# Side chains at the interface of a minibinder and a decarboxylase

An arginine stands out on one helix of the target, 4-carboxymuconolactone decarboxylase from Streptosporangiaceae, just beyond a stretch of acidic and nonpolar residues. A helical minibinder of 64 residues is modelled against this surface. All structures and binding outcomes here come from computation, not experiment.

Target sequence: MDDPLAERRFVDVWSRPELSDRDRRLVLVGLLVAQGLDDELEIQLDAALRTGDLTPGELRAVVALVVHYAGASRGARLDRQAQDLIERTARG

Starting binder: MSPESVKEFLRILEKRPPDASSTAEAIFELIEEGDLDTARYYIEYFKNDPEMKNILMKLVEEMQ

Backbone model:
């Protein structure tokens, strides 16, 4: 729990008050989409839904934003992935 | 989860590149939430990183 070196690094990134935890996750999601890191993206989105950091409605809003700015191909992939995850999380 | 296991996880985490470390953090969040079956499924992302896989599985076992 209290590794001083690890704590210092994570405190610097995660303790900044200018962005919420959700804001930081959304930036990461955007980077993963742009880089085509689909496995990492699935894990991030599934964790966000299951922890409640993102609601299904919020995730759908992220998809709409990505479709608008990143283009139809990347948007369609994210849309399918998000829909599958929302359905899986609803089933438990 | 014991404080010792969490401290070991953080030590292992800090030595990984950002894509791996952020993925491990997401799996850790699943373990904290109690979504242990989902966590086990995603721990296979680290099948070629035995040190990370082993600590994540230890954390899962501690939550059962």
């Amino acid at each position: 729990m209290d590794d001083p070196l690890a704590e210092r690094r994570f405190v610097d990134v995660w303790s900044r008050p200018e962005l919420s935890d959700r804001d930081r996750r959304l930036v990461l999601v955007g980077l993963l989409v742009a880089q085509g890191l689909d496995d990492e993206l699935e894990i991030q989105l599934d964790a966000a839904l299951r922890t409640g950091d993102l609601t299904p409605g919020e995730l759908r809003a992220v998809v709409a934003l990505v479709v608008h700015y990143a283009g139809a191909s990347r948007g369609a992939r994210l849309d399918r992935q998000a829909q599958d995850l929302i359905e899986r999380t609803a089933r438990g | 989860m014991s404080p010792e296991s969490v401290k070991e996880f953080l030590r292992i985490l800090e030595k990984r590149p950002p894509d791996a470390s952020s993925t491990a953090e997401a799996i850790f969040e699943l373990i904290e939430e109690g979504d242990l079956d989902t966590a086990r499924y995603y721990i296979e992302y680290f099948k070629n990183d035995p040190e990370m896989k082993n600590i994540l599985m230890k954390l899962v076992e501690e939550m059962q």

Mutations are always in the binder. Each variant is compared with its parent, the best design up to that point.

## Variant 1

What happens with T to Y at position 23, I to S at 27, T to D at 38 and Y to H at 42?

Result: The variant is predicted to bind far more weakly and is dropped. It cannot be placed reliably, so its contacts are unknown. In the parent, T23 rests on target I43, T38 meets target R50, and Y42 hydrogen-bonds to target E42 and D46. Disturbing any of these could contribute.

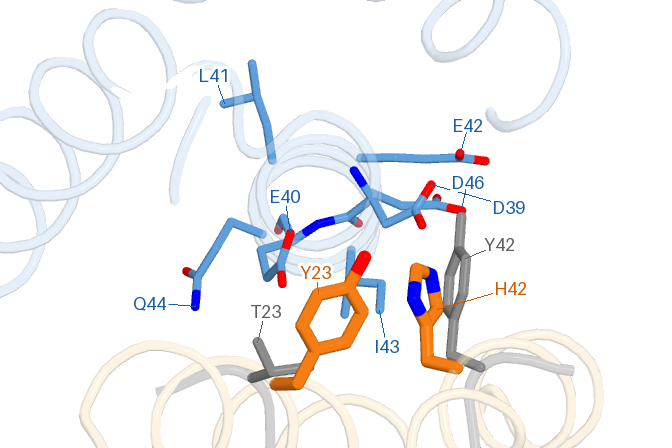
Y to H at position 42 and T to Y at 23, overlaid on the parent's pose near target E42, I43 and D46, with old side chains gray, new ones orange and target residues blue. The close-ups each come from a single predicted structure, whose polar contacts are dashed; the discussion ignores those that don't recur across predictions.

## Variant 2

How do E to Q at position 14 and E to N at 33 fare?

Result: The modelled interaction gets much stronger, and this becomes the parent. Binder N33 keeps the contact with target T51 and adds a hydrogen bond to the backbone of target R50, plausibly because an amide can donate where a carboxylate cannot. Binder Q14 leaves target A6 and R9, giving up a salt bridge, for target V11. Neither mutation is tested alone.

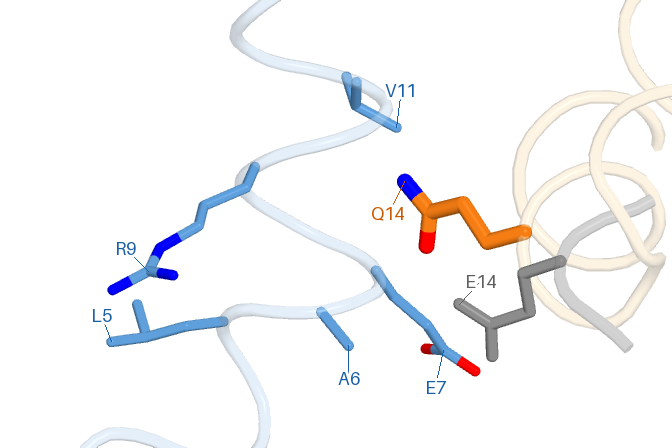
E to Q at position 14, near target A6, R9 and V11.

## Variant 3

What does D to I at position 19 do?

Result: It is predicted to boost binding and is carried forward. Binder D19, in the second helix, holds a negative charge near target E40. Isoleucine lies against target L32 and E40, so it probably both relieves repulsion and adds nonpolar contact.

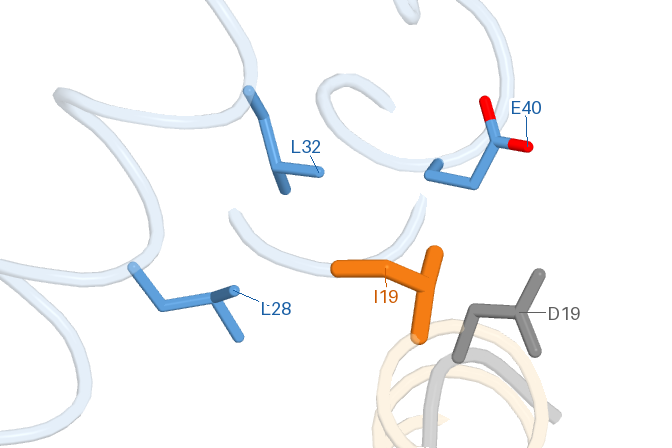
D to I at position 19, beside target L28, L32 and E40.

## Variant 4

What comes of P to W at position 3, I to Y at 27, E to W at 29 and T to D at 38?

Result: This design is predicted to bind far worse, and the parent stays. No dependable bound arrangement emerges. The mutations remove the side chain that forms a salt bridge with target R25 and add bulky rings that may crowd the interface, but the cause is unresolved.

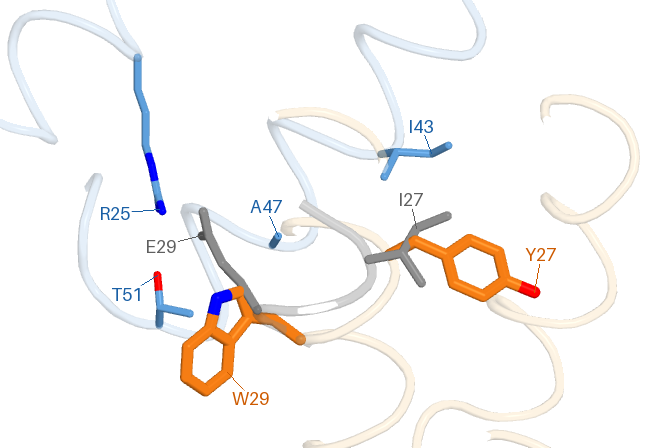
E to W at position 29 and I to Y at 27, with target R25, I43 and T51.

## Variant 5

Do N to H at position 33 and D to E at 35 matter?

Result: Predicted binding is about the same, so neither is kept. In the binder's loop, E35 preserves the salt bridge to target R50. Binder H33 still touches target T51 but lacks the backbone hydrogen bond, which suggests that this bond alone does not explain variant 2.

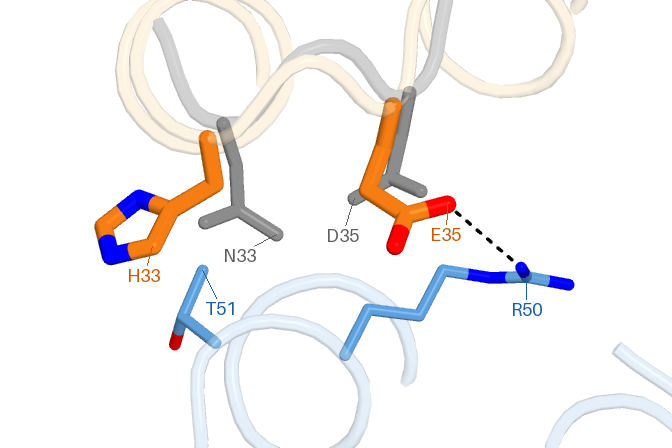
N to H at position 33 and D to E at 35, beside target R50 and T51.

## Variant 6

What about S to A at position 21?

Result: The modelled interaction hardly changes, and serine stays. Binder S21 only grazes target W14 and alanine has no lasting contact, so the hydroxyl seems to contribute little.

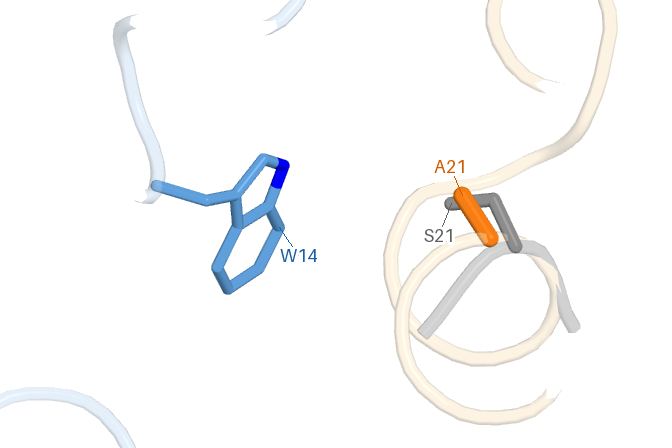
S to A at position 21, near target W14.

## Variant 7

What follows from I to Q at position 19, F to Y at 28, E to L at 32 and D to V at 35?

Result: The set is predicted to diminish binding greatly and is discarded. The variant has no trustworthy placement on the target. Valine cannot replace the salt bridge from binder D35 to target R50, and glutamine may suit target L32 less than isoleucine does, though neither effect is isolated.

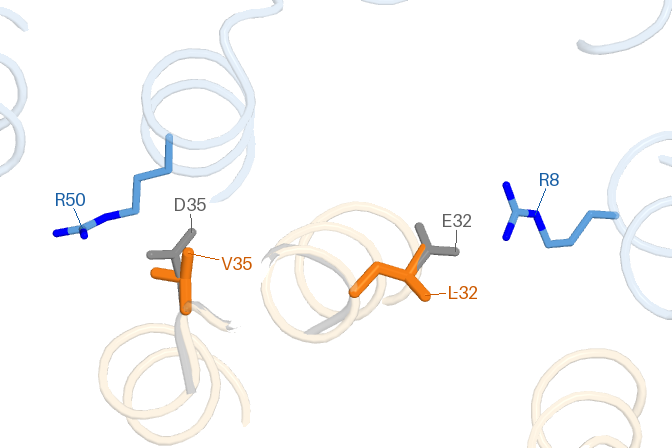
D to V at position 35 and E to L at 32, overlaid on the parent's pose near target R8 and R50.

## Variant 8

How does the binder respond to S to T at position 22 and Y to Q at 45?

Result: The modelled interaction gets much weaker, so the parent stands. Binder T22 retains a backbone hydrogen bond with target Q44. In the third helix, however, Q45 loses the tyrosine's contacts with target D39, E40 and I43, including a hydrogen bond to E40. Losing the ring is a plausible cause, but the salt bridge from binder D35 to target R50 also disappears, and T22 may share the blame.

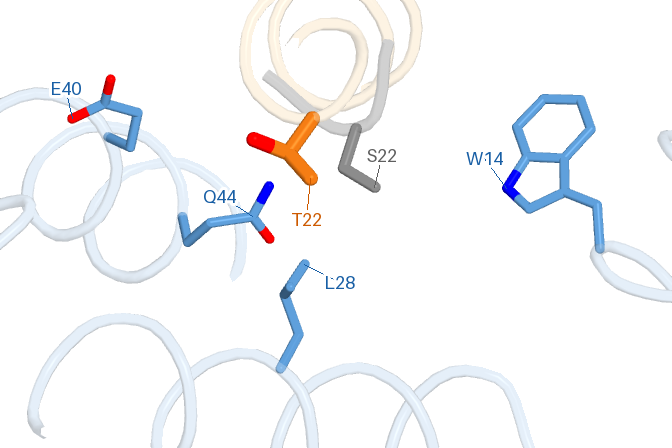
S to T at position 22, among target W14, L28, E40 and Q44.

## Variant 9

What is the effect of I to Y at position 19, S to M at 21, S to V at 22 and L to M at 30?

Result: The variant is predicted to bind more weakly and is set aside. Binder Y19 gains a hydrogen bond to target Q35, M21 reaches target V11, and V22 meets target W14 and L28. Meanwhile, position 19 loses target E40 and position 30 loses target R50. The added contacts apparently do not make up for what is disturbed.

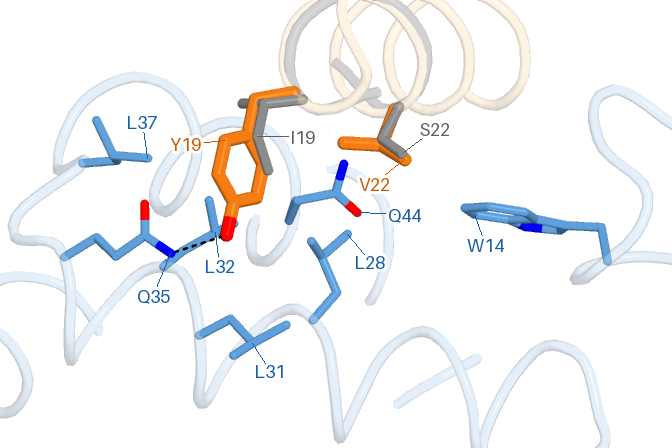
I to Y at position 19 and S to V at 22, with target W14, L28, L32 and Q35.

## Variant 10

Does E to M at position 25 make a difference?

Result: Predicted binding stays level, and the parent is retained. Binder E25 has a salt bridge to target R8 and leans on target W14, while methionine settles against target F10. The exchange of charge pairing for nonpolar contact appears roughly even.

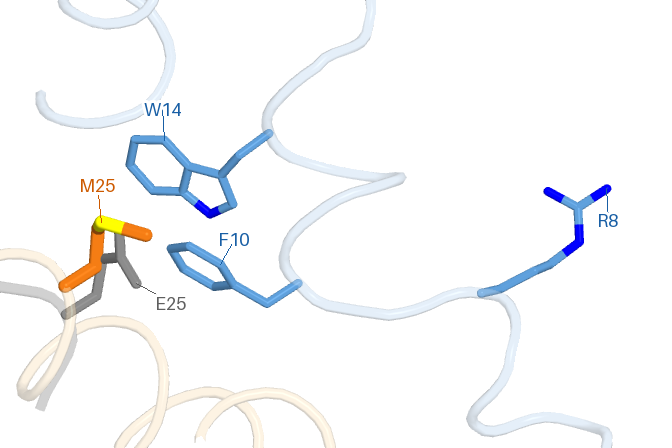
E to M at position 25, near target R8, F10 and W14.

## Variant 11

What happens with K to Y at position 7, L to Q at 10, Q to E at 14 and E to M at 25?

Result: This design is predicted to bind more tightly and becomes the parent. Binder Q14 has no stable contact by this stage, whereas the restored E14 lies along target R9, F10 and V11 and hydrogen-bonds to the backbone of F10 and V11. Binder L13, S21 and M25 also gather on target F10, while Y7 and Q10 make no sustained contact. A carboxylate suits backbone NH groups, which may explain the gain, but the credit belongs to the combination.

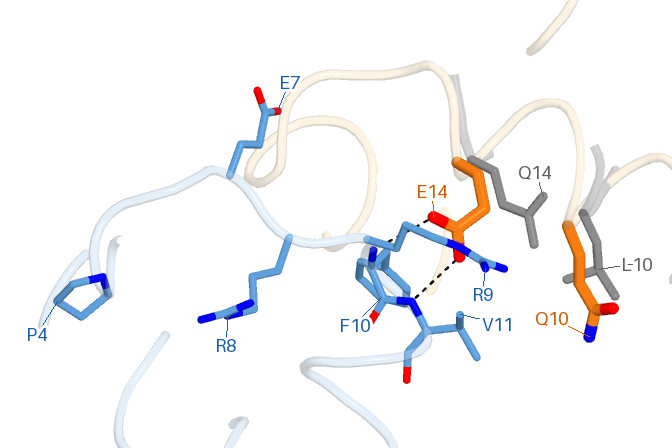
Q to E at position 14 and L to Q at 10, along target E7 through V11.

## Variant 12

How does E to K at position 29 fare?

Result: It is predicted to bind about as well and is not adopted. Binder K29 gives up the salt bridge to target R25 and merely brushes target T51. That bridge seems dispensable, so its loss alone is unlikely to explain variant 4.

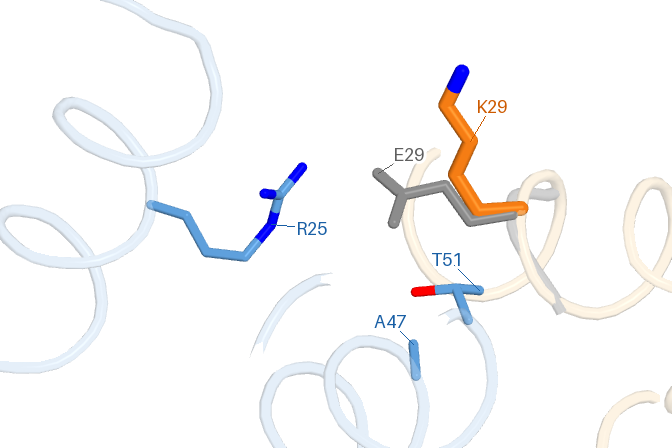
E to K at position 29, with target R25, A47 and T51.

## Variant 13

What does I to A at position 27 do?

Result: The modelled interaction is much the same, and isoleucine remains. Either side chain only skims target I43, suggesting a marginal role, although binder T23 loses its contact with that residue.

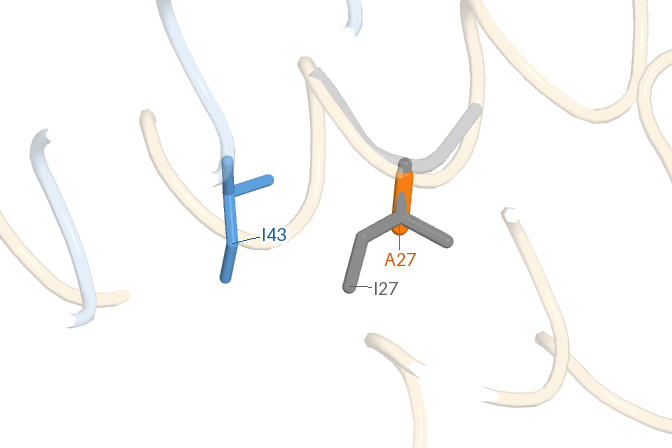
I to A at position 27, near target I43.

## Variant 14

What about L to Q at position 13?

Result: No real change in binding is predicted, and the parent holds. Binder Q13 still lies against target F10, but binder E14 loses its hydrogen bonds to the target backbone. This cautions against crediting those bonds alone for variant 11.

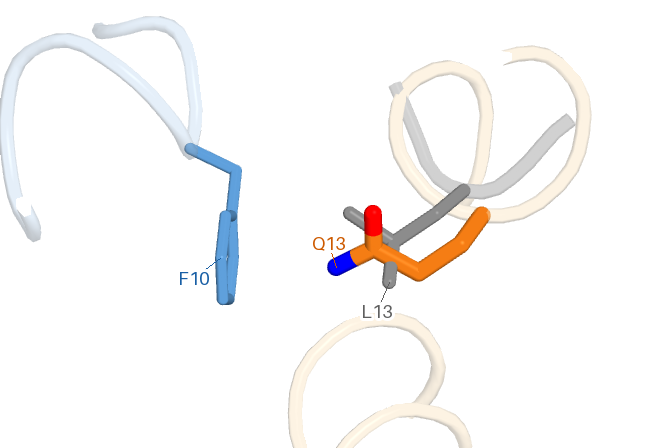
L to Q at position 13, beside target F10.

## Variant 15

What comes of Y to L at position 45?

Result: Expected binding is similar, so tyrosine stays. Binder L45 touches target D39 and E40, without the hydrogen bond to E40 or the contact with target I43. Neither ring nor hydroxyl seems essential. Read alongside variant 8, this hints that nonpolar bulk is enough here.

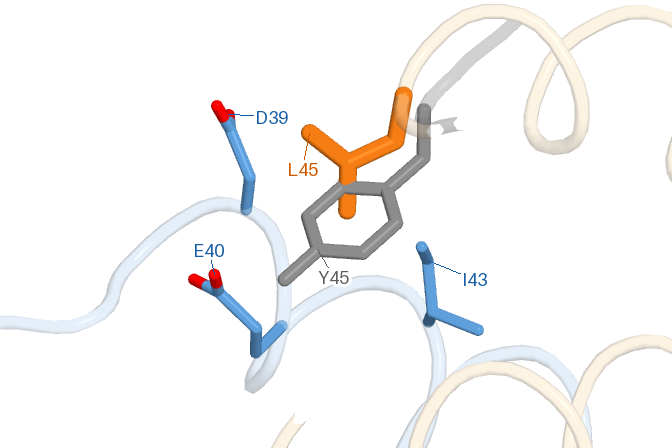
Y to L at position 45, with target D39, E40 and I43.

## Variant 16

Do S to A at position 21 and T to V at 23 matter?

Result: They leave predicted binding about where it is and are not kept. Binder A21 maintains contact with target F10, and V23, shaped much like threonine, sits against target E40 and I43. Elsewhere, binder E14 slips off target V11 and binder A26 off target Q44.

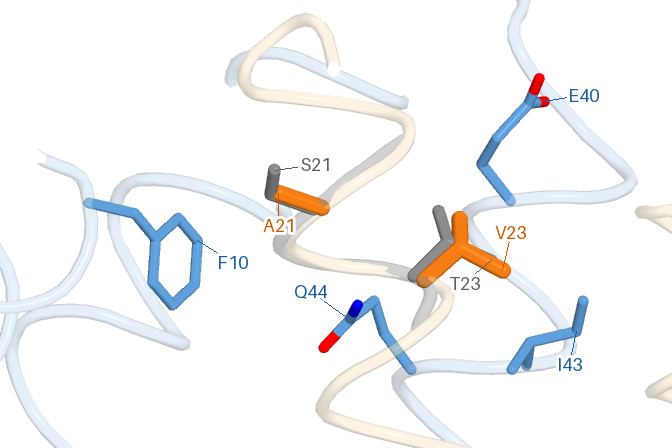
T to V at position 23 and S to A at 21, near target F10, E40 and I43.

## Variant 17

What is the effect of Y to F at position 42?

Result: The modelled interaction holds steady, and the parent continues. Binder F42 still covers target E42, I43 and D46 but cannot hydrogen-bond to the acids. The ring's packing therefore seems to matter more than the hydroxyl.

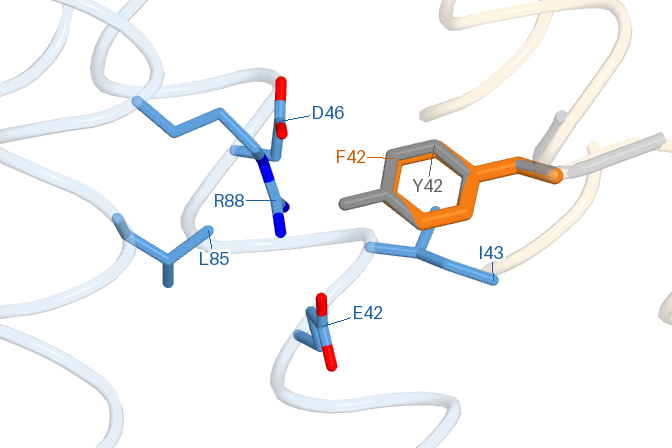
Y to F at position 42, beside target E42, I43 and D46.

## Variant 18

How does the binder respond to T to N at position 23?

Result: It is predicted to bind comparably, and threonine is kept. Binder N23 contacts target E40 and I43 and hydrogen-bonds to target Q44, while binder A26 loses touch with Q44. These changes may offset each other.

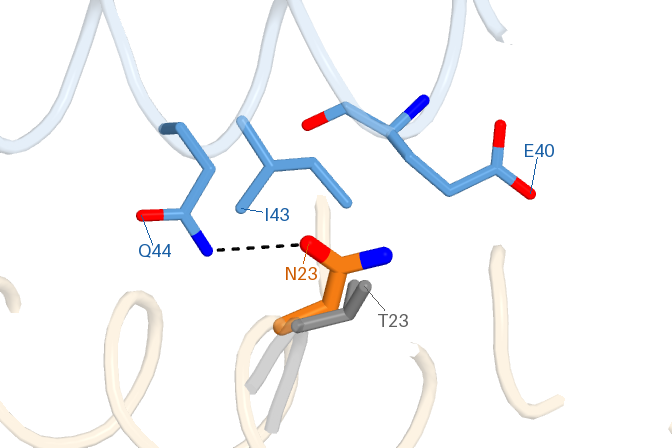
T to N at position 23, among target E40, I43 and Q44.

## Variant 19

Does E to K at position 61 make a difference?

Result: Predicted binding is essentially unchanged, and the mutation is left out. Neither side chain engages the target from this spot in the binder's fourth helix, which probably explains why reversing the charge is tolerated.

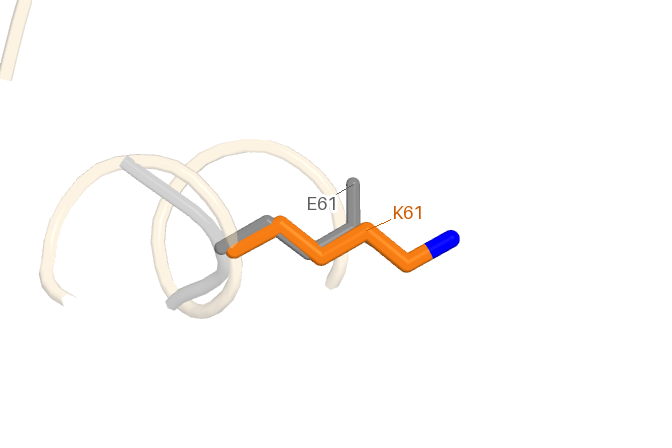
E to K at position 61, with no target residue close enough to draw.

## The best design and what this target wants

Variant 11 is the best overall and is predicted to bind far better than the start. It carries K to Y at position 7, L to Q at 10, D to I at 19, E to M at 25 and E to N at 33, with position 14 back to glutamate.

Final binder: MSPESVYEFQRILEKRPPIASSTAMAIFELIENGDLDTARYYIEYFKNDPEMKNILMKLVEEMQ

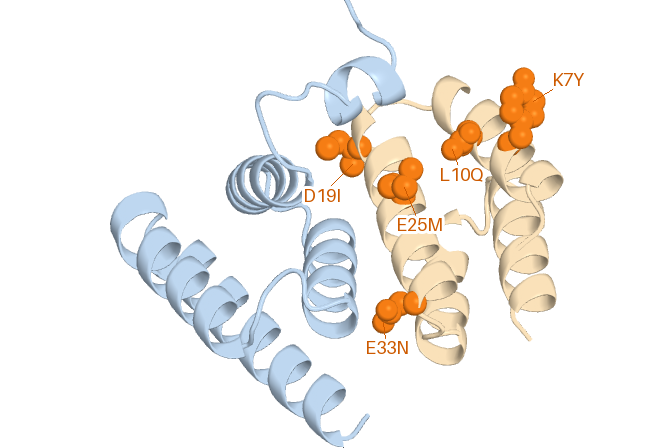
The final complex, with the target pale blue, the binder pale orange and side chains that differ from the start as orange spheres.

The predictions most clearly favor isoleucine over aspartate at binder position 19, where a nonpolar side chain can meet target L32 without repelling target E40. Around target R50, they favor a binder with leucine at 30, a neutral polar residue at 33 and an acid at 35. Around target F10, they favor binder E14 and M25 as part of a combination, supported by contacts from positions 13 and 21.

Along target E40 to D46, the models suggest a compact binder residue at 23, an aromatic ring at 42 and a sizeable, largely nonpolar side chain at 45. Individual hydrogen bonds there appear expendable, as does the salt bridge to target R25.

The predictions argue against changing several of these contacts at once or enlarging several side chains along the binder's second helix. Aspartate at 38, valine at 35 and glutamine at 45 also deserve caution: each appears only in designs predicted to bind far worse, though always alongside other mutations.